Scientist: The target is a bacterial DUF433 domain-containing protein: MSSENLLSRITIDPNICSGKPCIKGHRIWVSLILDLLAAGETMEEILSAYPNISREDILACIAYGAEIARDSYVELPLSGTREEAIT

The starting antibody Fv, numbered sequentially along each chain, is: VH: EVQLVESGGGLVKPGGSLRLSCAASGFTINDHIMHWVRQTPEKRLEWVATILRYKPKSYFPDSVKGRFTISRDNAKNSLYLQMNSLRAEDTAVYYCARDGYDFEDDLPVGMAVWGQGTTVTVSS VL: DIVMTQTPLSLSVTPGQPASISCKSSQRLLEAHDLSPLNWYLQKPGQSPQLLIYYASYRASGVPDRFSGSGSGTDFTLKISRVEAEDVGVYYCMQWSRKPYTFGGGTKVEIK

Computed backbone of the complex, before any changes:
């Protein structure tokens, strides 16, 4: 599945999710879904708790995170090495 | 009217087993995430089990994992908690609970509907 | 596990006076739309717990507007603007941000 097709499921609307990225048509932040996955929740758990979203919506959140990671970086502790020197 | 009614509690010796039942009315039990929560004699509330909607996938805290199982029977619209290898610390009032939803049913709101409870006493 | 700490442990209130209960989590709760997965329950004498507040600040159906909740992150508060006799019982906060879901130790509210 193309990441561009998945990304079309994500929206930024100042009136819906306080202007943060969210699943189109829902009040669910991309960051919430990513945080749940990082905490070890499965897609099955998330789909059960949020009955109006789909597997593709969760994949869209992951695709959004991947796009951000490609085009930006997060400050990380460096142990005398330069991860940032690669940028 | 949405109701949950627990039954099956009683006195049991350590190492024994009990099966608790929770009869649901006013809604279809399979359409909701269901939980068991217990209240100890010290009045502390402890989550003990969750079962997902539509599927038998379930979750437990470490204190009961491997000893307790949760299931439902859709034909009887009922939830069950099978408790094995019971210990004195399992003595509690056991409640079944159902998740609620709000914001046009888009978001869960946690445990919203509780039953009346059934008492389990584990004692020599 | 996220530890939920409630204060005070008990509270004696003159009818018509306000009451305030604190609940603190050992970790920041995950949020959506500034909605913290923190609920408040009241257990009246001889009854099961009943939902009062969900998402820190939303009143459950049928709960009087004298009950209000606030807070985010790790610090949460339940307030009763004017305590009535029917408000007697034990109040619990609960986080459902991460399993295991955990409750505060309870705050007993009594009428003086």
């Amino acid at each position: 599945m193309s990441s561009e097709n998945l990304l079309s499921r994500i929206t930024i609307d100042p009136n819906i999710c306080s202007g943060k990225p969210c699943i189109k048509g829902h009040r669910i932040w991309v960051s919430l879904i990513l945080d749940l996955l990082a905490a070890g929740e499965t897609m099955e758990e998330i789909l059960s708790a949020y009955p109006n979203i789909s597997r593709e919506d969760i994949l869209a959140c992951i695709a959004y995170g991947a796009e951000i990671a490609r085009d930006s970086y997060v400050e990380l502790p460096l142990s005398g090495t330069r991860e940032e020197a690669i940028t | 009217e949405v109701q949950l009614v627990e039954s099956g509690g009683g006195l049991v010796k350590p190492g024994g087993s009990l099966r608790l039942s929770c009869a649901a009315s006013g809604f279809t039990i399979n359409d909701h995430i269901m939980h068991w929560v217990r209240q100890t004699p010290e009045k502390r509330l402890e989550w003990v089990a969750t079962i997902l909607r539509y599927k038998p996938k379930s979750y437990f805290p470490d204190s009961v994992k491997g000893r307790f199982t949760i299931s439902r029977d859709n034909a009887k619209n009922s939830l069950y908690l099978q408790m094995n290898s019971l210990r004195a610390e399992d003595t509690a009032v056991y409640y079944c609970a159902r998740d609620g939803y709000d914001f046009e049913d888009d978001l869960p709101v946690g445990m919203a509907v509780w039953g009346q409870g059934t008492t389990v006493t584990v004692s020599s | 596990d996220i530890v939920m700490t409630q204060t005070p442990l008990s509270l004696s209130v003159t009818p018509g006076q306000p009451a305030s209960i604190s609940c603190k989590s050992s970790q920041r709760l995950l949020e959506a739309h500034d909605l913290s997965p923190l609920n408040w329950y009241l257990q009246k004498p001889g009854q099961s717990p009943q939902l009062l507040i969900y998402y820190a600040s939303y009143r459950a159906s049928g709960v009087p507007d004298r009950f209000s909740g606030s807070g985010s992150g790790t610090d949460f508060t339940l307030k009763i603007s004017r305590v009535e006799a029917e408000d007697v019982g034990v109040y619990y906060c609960m986080q459902w941000s991460r399993k295991p879901y955990t409750f505060g130790g309870g705050t007993k509210v009594e009428i003086k």

Colleague: All structures and binding effects here are computed, and only experiments could confirm them.

Scientist: What does heavy K55S, in CDR-H2, do?

Colleague: It gives a large predicted gain and becomes the parent sequence. The lysine rests against target E44, whereas serine hydrogen-bonds to it, so a short polar group may fit better than a long, flexible one, even of complementary charge. CDR-H3 also shifts, gaining contacts with target R27, I28 and Y50 and losing those with H26 and N52.

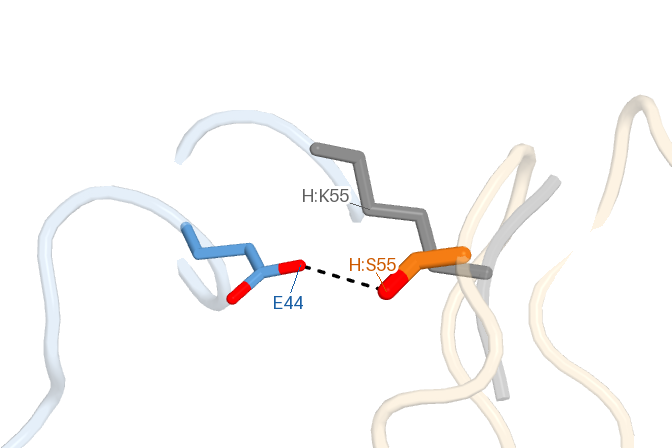
Heavy K55S beside target E44, with the old side chain gray, the new one orange and target residues blue. Throughout, dashed lines are the polar contacts of just the one model drawn; the discussion ignores those that don't recur across predictions.

Scientist: How about heavy Y101V/F103Y/D106P, in CDR-H3?

Colleague: That is predicted to weaken binding greatly, so the parent sequence stays. In the parent, heavy Y101 lies against target Y50 and P51, heavy F103 grazes N52, and heavy D106 hydrogen-bonds to the R27 backbone. The variant cannot be placed reliably, so lost aromatic packing or a proline-distorted loop are only possible explanations.

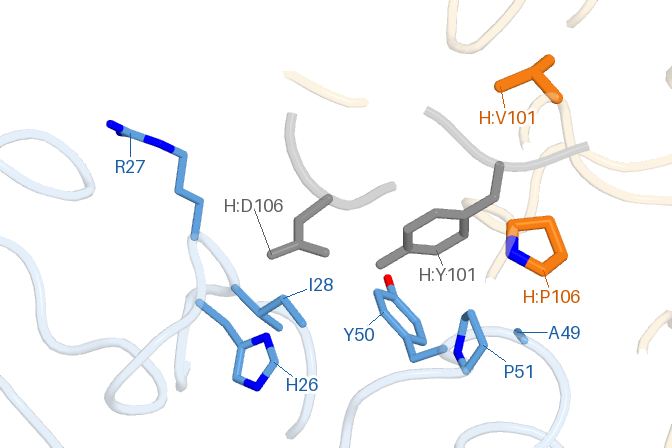
Heavy D106P and Y101V laid onto the parent's pose, near target R27, I28, Y50 and P51.

Scientist: And heavy I33V with light H33Q, in CDR-H1 and CDR-L1?

Colleague: The pair is expected to enhance affinity and is carried forward. Light H33 touches target K20 and W29 and hydrogen-bonds to S31. Glutamine instead bonds to the backbone of target R27 and W29 while lying against W29 and L32. Heavy V33 keeps target S48 but loses A49. The backbone bonds could explain the gain, though neither mutation is tested alone.

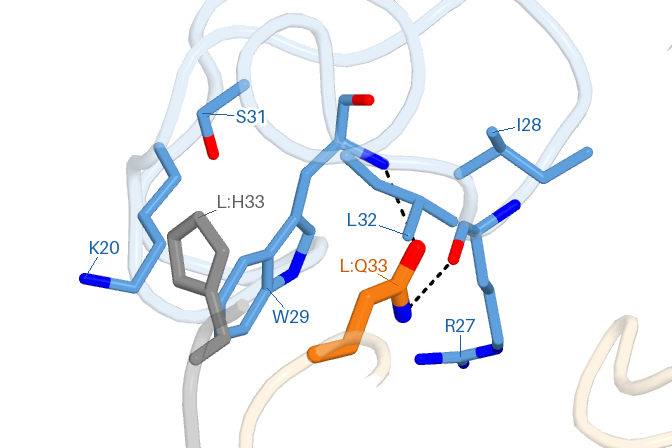
Light H33Q among target K20, R27, W29, S31 and L32.

Scientist: What happens with light A32S, next door?

Colleague: It is a predicted loss and is dropped. Alanine only brushes target L32, while serine contacts L32 and hydrogen-bonds to target D35. Elsewhere, however, heavy F103 leaves target N52 and light D34 leaves target W29. The new hydrogen bond may not repay those losses and the cost of stripping water from a hydroxyl.

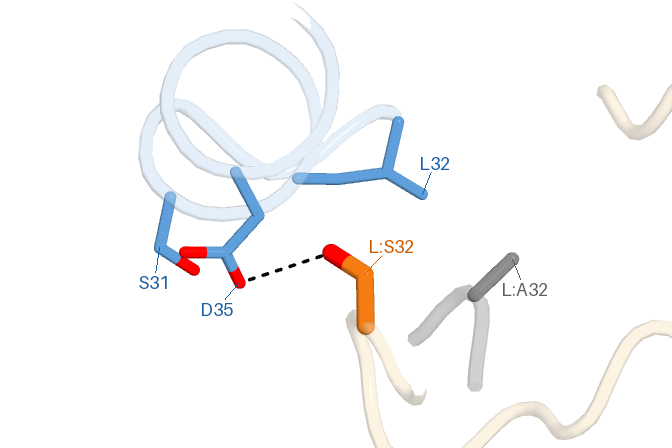
Light A32S near target S31, L32 and D35.

Scientist: What about heavy F103L with light Q33L?

Colleague: They are predicted to be deleterious, and neither is kept. Light L33 still touches target W29 and L32, but has no amide to bond with the backbone. Heavy L103 loses the phenylalanine's contact with target N52, and heavy Y59 loses its hydrogen bond to target E45. Either mutation could be responsible.

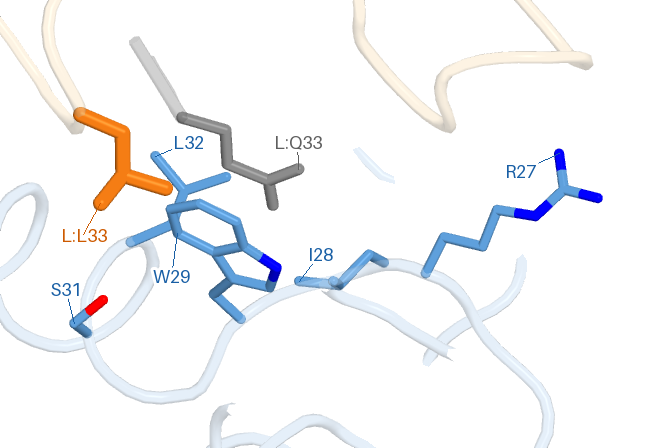
Light Q33L beside target R27, W29 and L32.

Scientist: How does heavy F103E with light L30R/A32L fare?

Colleague: This round is predicted to strengthen binding and supplies the new parent sequence. Heavy E103 hydrogen-bonds to target N52, where phenylalanine simply rested. In CDR-L1, light L32 makes fuller hydrophobic contact with target L32 than alanine did, and light R30 just reaches target A39. The salt bridge from light K99 to target E45 disappears. The credit belongs to the three together.

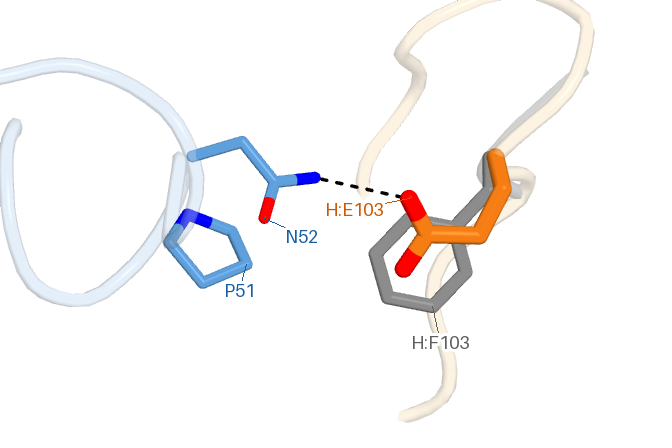
Heavy F103E next to target P51 and N52.

Scientist: What comes of heavy V33I/K57T?

Colleague: It is predicted to be neutral, leaving the parent sequence unchanged. Heavy residue 33 touches target S48 either way. In CDR-H2, threonine hydrogen-bonds to target E44, which the lysine hardly reaches, but that extra bond brings the pair no evident benefit.

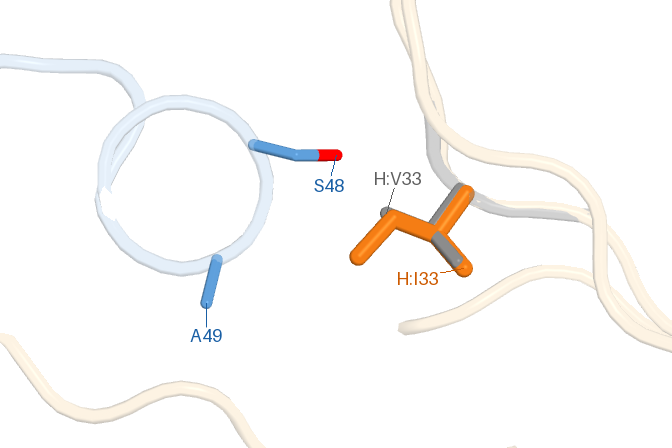
Heavy V33I beside target S48 and A49.

Scientist: And light R30F/P37A/S97D, across CDR-L1 and CDR-L3?

Colleague: This set is expected to reduce affinity and is left behind. Light F30 gives up the arginine's faint contact with target A39, while light positions 37 and 97 have no consistent target contact before or after. The contacts do little to explain this result.

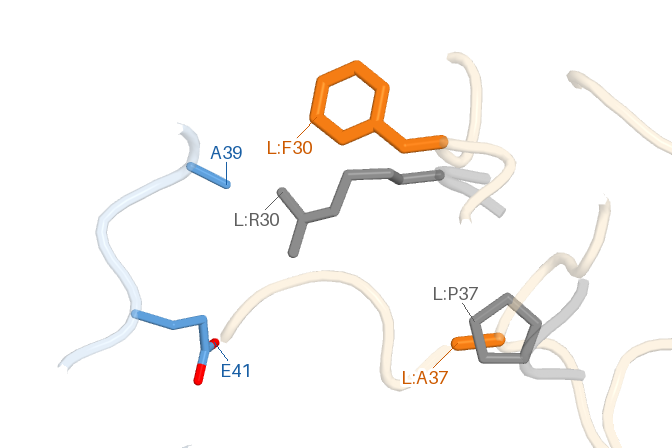
Light R30F and P37A, with target A39 and E41.

Scientist: What does heavy V33I/D99Q/D105L do?

Colleague: It brings a predicted gain, and all three mutations enter the parent sequence. Heavy I33 now reaches target A49 as well as S48. In CDR-H3, heavy Q99 newly grazes target A49, and heavy L105 skims target R27 as the aspartate did. Heavy L107 gains target Y50 and the light K99 salt bridge returns, although a hydrogen bond to target P51 and a contact with H26 go. Removing two negative charges might help near an acidic surface, but no mutation is isolated.

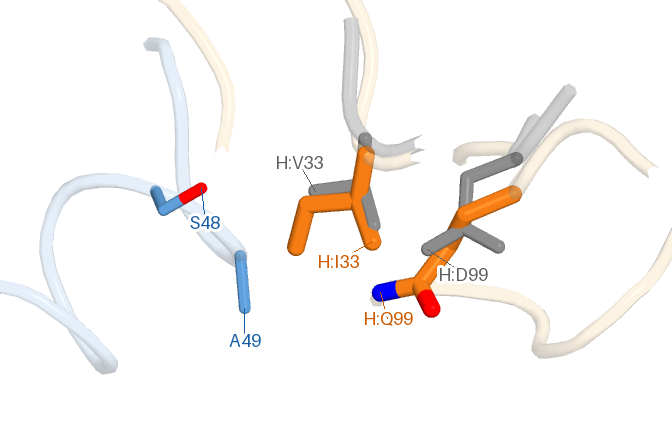
Heavy V33I and D99Q near target S48 and A49.

Scientist: How about heavy I33A with light Q33V/D34F?

Colleague: The predicted loss is large, so these are discarded. Heavy A33 scarcely reaches target S48 and loses A49. Light V33 cannot make the glutamine's bonds to the target backbone, while light F34 touches target W29 as aspartate did. Hydrogen bonds from heavy R53 to the target S48 backbone and from heavy Y59 to target E45 also vanish, suggesting that several anchors loosen together.

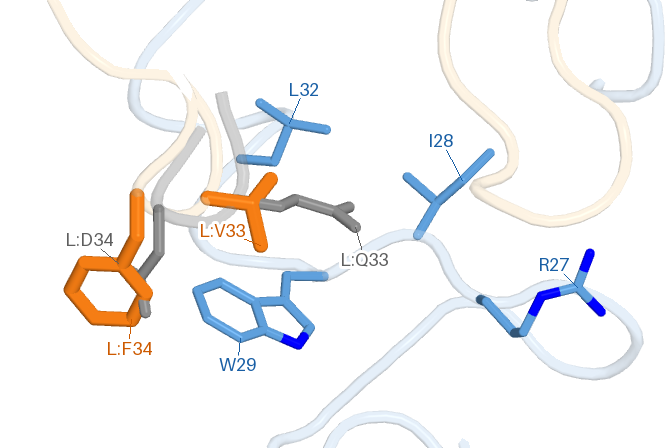
Light Q33V and D34F beside target R27, W29 and L32.

Scientist: What about light Q33N alone?

Colleague: It is predicted to weaken binding, and glutamine stays. Asparagine retains the backbone bonds to target R27 and W29 and the packing against W29 and L32, and light L32 even gains target L36. The contacts don't explain the loss; perhaps the shorter side chain bonds with poorer geometry.

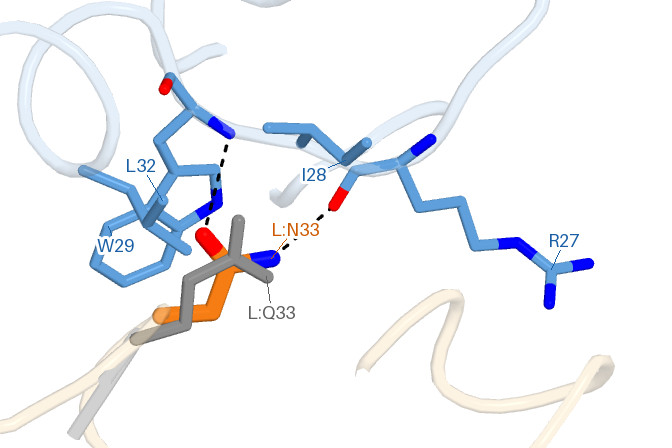
Light Q33N with target R27, I28, W29 and L32.

Scientist: And light L32V?

Colleague: Predicted affinity is essentially unchanged, and the parent sequence keeps leucine. Both side chains sit against target L32, although heavy D106 loses its packing against target R27 in the variant. Either branched hydrophobic residue seems adequate here.

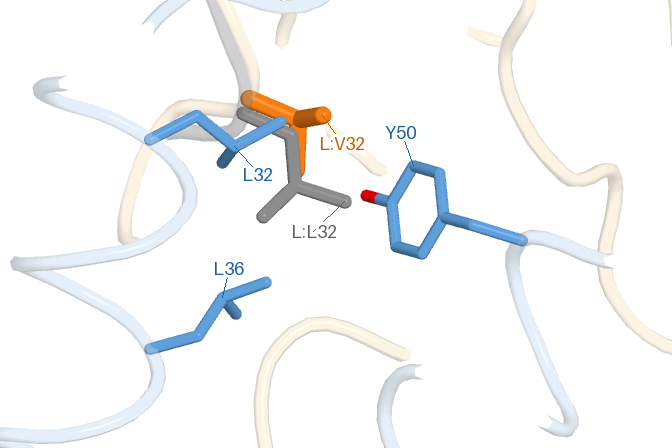
Light L32V near target L32, L36 and Y50.

Scientist: What is the effect of heavy D106F?

Colleague: A predicted loss, so it is not adopted. Phenylalanine spreads over target H26, R27 and I28 but forfeits the aspartate's hydrogen bond to the R27 backbone. Heavy Y101 also loses target Y50, and heavy P108 loses target A49. Added bulk apparently cannot replace that polar anchor.

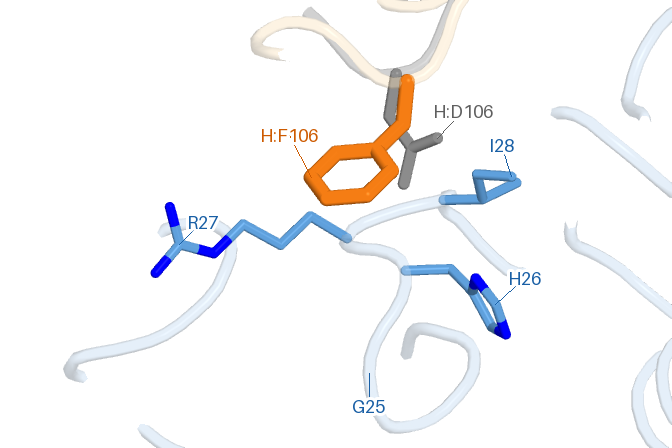
Heavy D106F against target G25, H26, R27 and I28.

Scientist: How does heavy R53E, in CDR-H2, turn out?

Colleague: It is expected to reduce affinity sharply, so arginine remains. Heavy R53 hydrogen-bonds to the backbone of target L47 and S48 and lies against S48 and P51. Carbonyls at a helix end suit a positive hydrogen-bond donor, and would probably repel glutamate. That is an inference from the parent, since the variant has no dependable modelled pose.

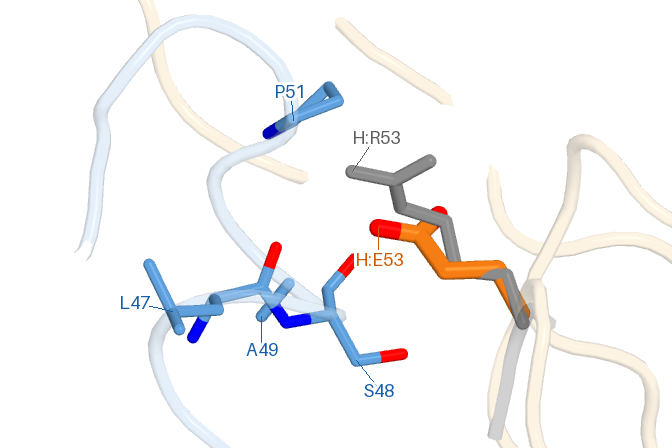
Heavy R53E laid onto the parent's pose, near target L47, S48, A49 and P51.

Scientist: What about heavy R53S/S55D/D106R?

Colleague: The combination is predicted to be deleterious and is set aside. Heavy S53 bonds to target S48 but loses the arginine's reach to L47 and P51. Heavy D55 replaces a hydrogen bond to target E44 with a nearby like charge. Heavy R106 bonds to the backbone of target G25 instead of R27 and puts its positive charge near R27. Repulsion at either site may contribute.

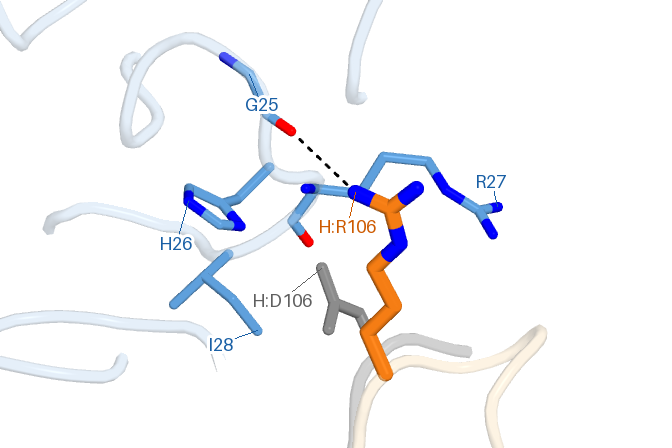
Heavy D106R near target G25, H26, R27 and I28.

Scientist: And heavy Y59R/Q99M?

Colleague: Binding is predicted to weaken, and the parent sequence stands. In CDR-H2, heavy R59 forms a salt bridge with target E45, replacing the tyrosine's hydrogen bond and packing. Heavy M99 loses the glancing contact with target A49, and CDR-H3 sheds packing against target R27, A49 and Y50. Those losses may outweigh the charge pair, though the mutations cannot be separated.

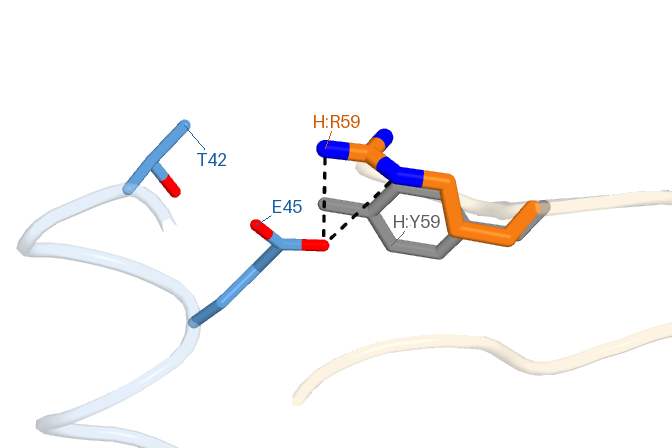
Heavy Y59R beside target T42 and E45.

Scientist: What does heavy Y101N do?

Colleague: It gives a predicted loss, so tyrosine is retained. The ring lies against target Y50 and P51, whereas asparagine only brushes A49. Heavy E103, L107 and P108 lose contacts with target N52, Y50 and A49, respectively, which suggests that the ring also helps position CDR-H3.

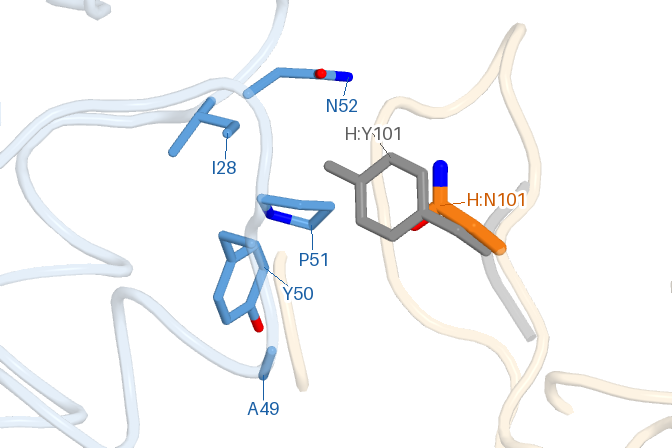
Heavy Y101N among target A49, Y50, P51 and N52.

Scientist: Which design ranks highest overall?

Colleague: The one from the heavy V33I/D99Q/D105L round, with a large predicted gain over the start and a confidently modelled interface. It carries heavy K55S/D99Q/F103E/D105L and light L30R/A32L/H33Q, with heavy position 33 back at isoleucine.

Its sequence is: VH: EVQLVESGGGLVKPGGSLRLSCAASGFTINDHIMHWVRQTPEKRLEWVATILRYSPKSYFPDSVKGRFTISRDNAKNSLYLQMNSLRAEDTAVYYCARQGYDEELDLPVGMAVWGQGTTVTVSS VL: DIVMTQTPLSLSVTPGQPASISCKSSQRLRELQDLSPLNWYLQKPGQSPQLLIYYASYRASGVPDRFSGSGSGTDFTLKISRVEAEDVGVYYCMQWSRKPYTFGGGTKVEIK

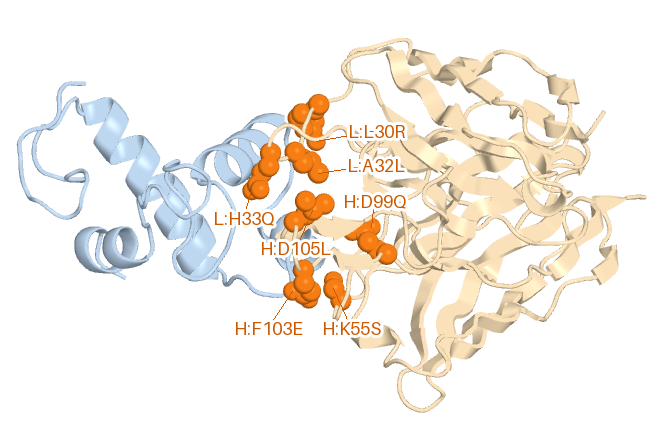
The whole final complex, with the target pale blue, the binder pale orange and side chains that differ from the start as orange spheres.

Scientist: So what does this target want from a binder?

Colleague: Along the target helix from E44 to A49, the predictions favor hydrogen-bond donors: arginine at heavy 53 for the backbone, a small serine at heavy 55 for E44 and, less certainly, tyrosine at heavy 59 for E45. Heavy I33 and L52 add hydrophobic packing, and light K99 pairs with target E45. Around target Y50 and P51, they favor the aromatic heavy Y101, supported by heavy L107 and P108, with heavy E103 bonding to target N52.

On the target loop from R27 to W29, they favor side chains that bond to the backbone: aspartate at heavy 106 and the longer amide, glutamine, at light 33. Leucine or valine at light 32 suits target L32.

The predictions argue against glutamate at heavy 53, shrinking heavy 101, and replacing the backbone-binding side chains with hydrophobic ones. Like charges beside target E44 or R27 also look unfavorable, though they appear only in combination. An added hydrogen bond or salt bridge does not ensure a predicted gain, especially when existing contacts are lost.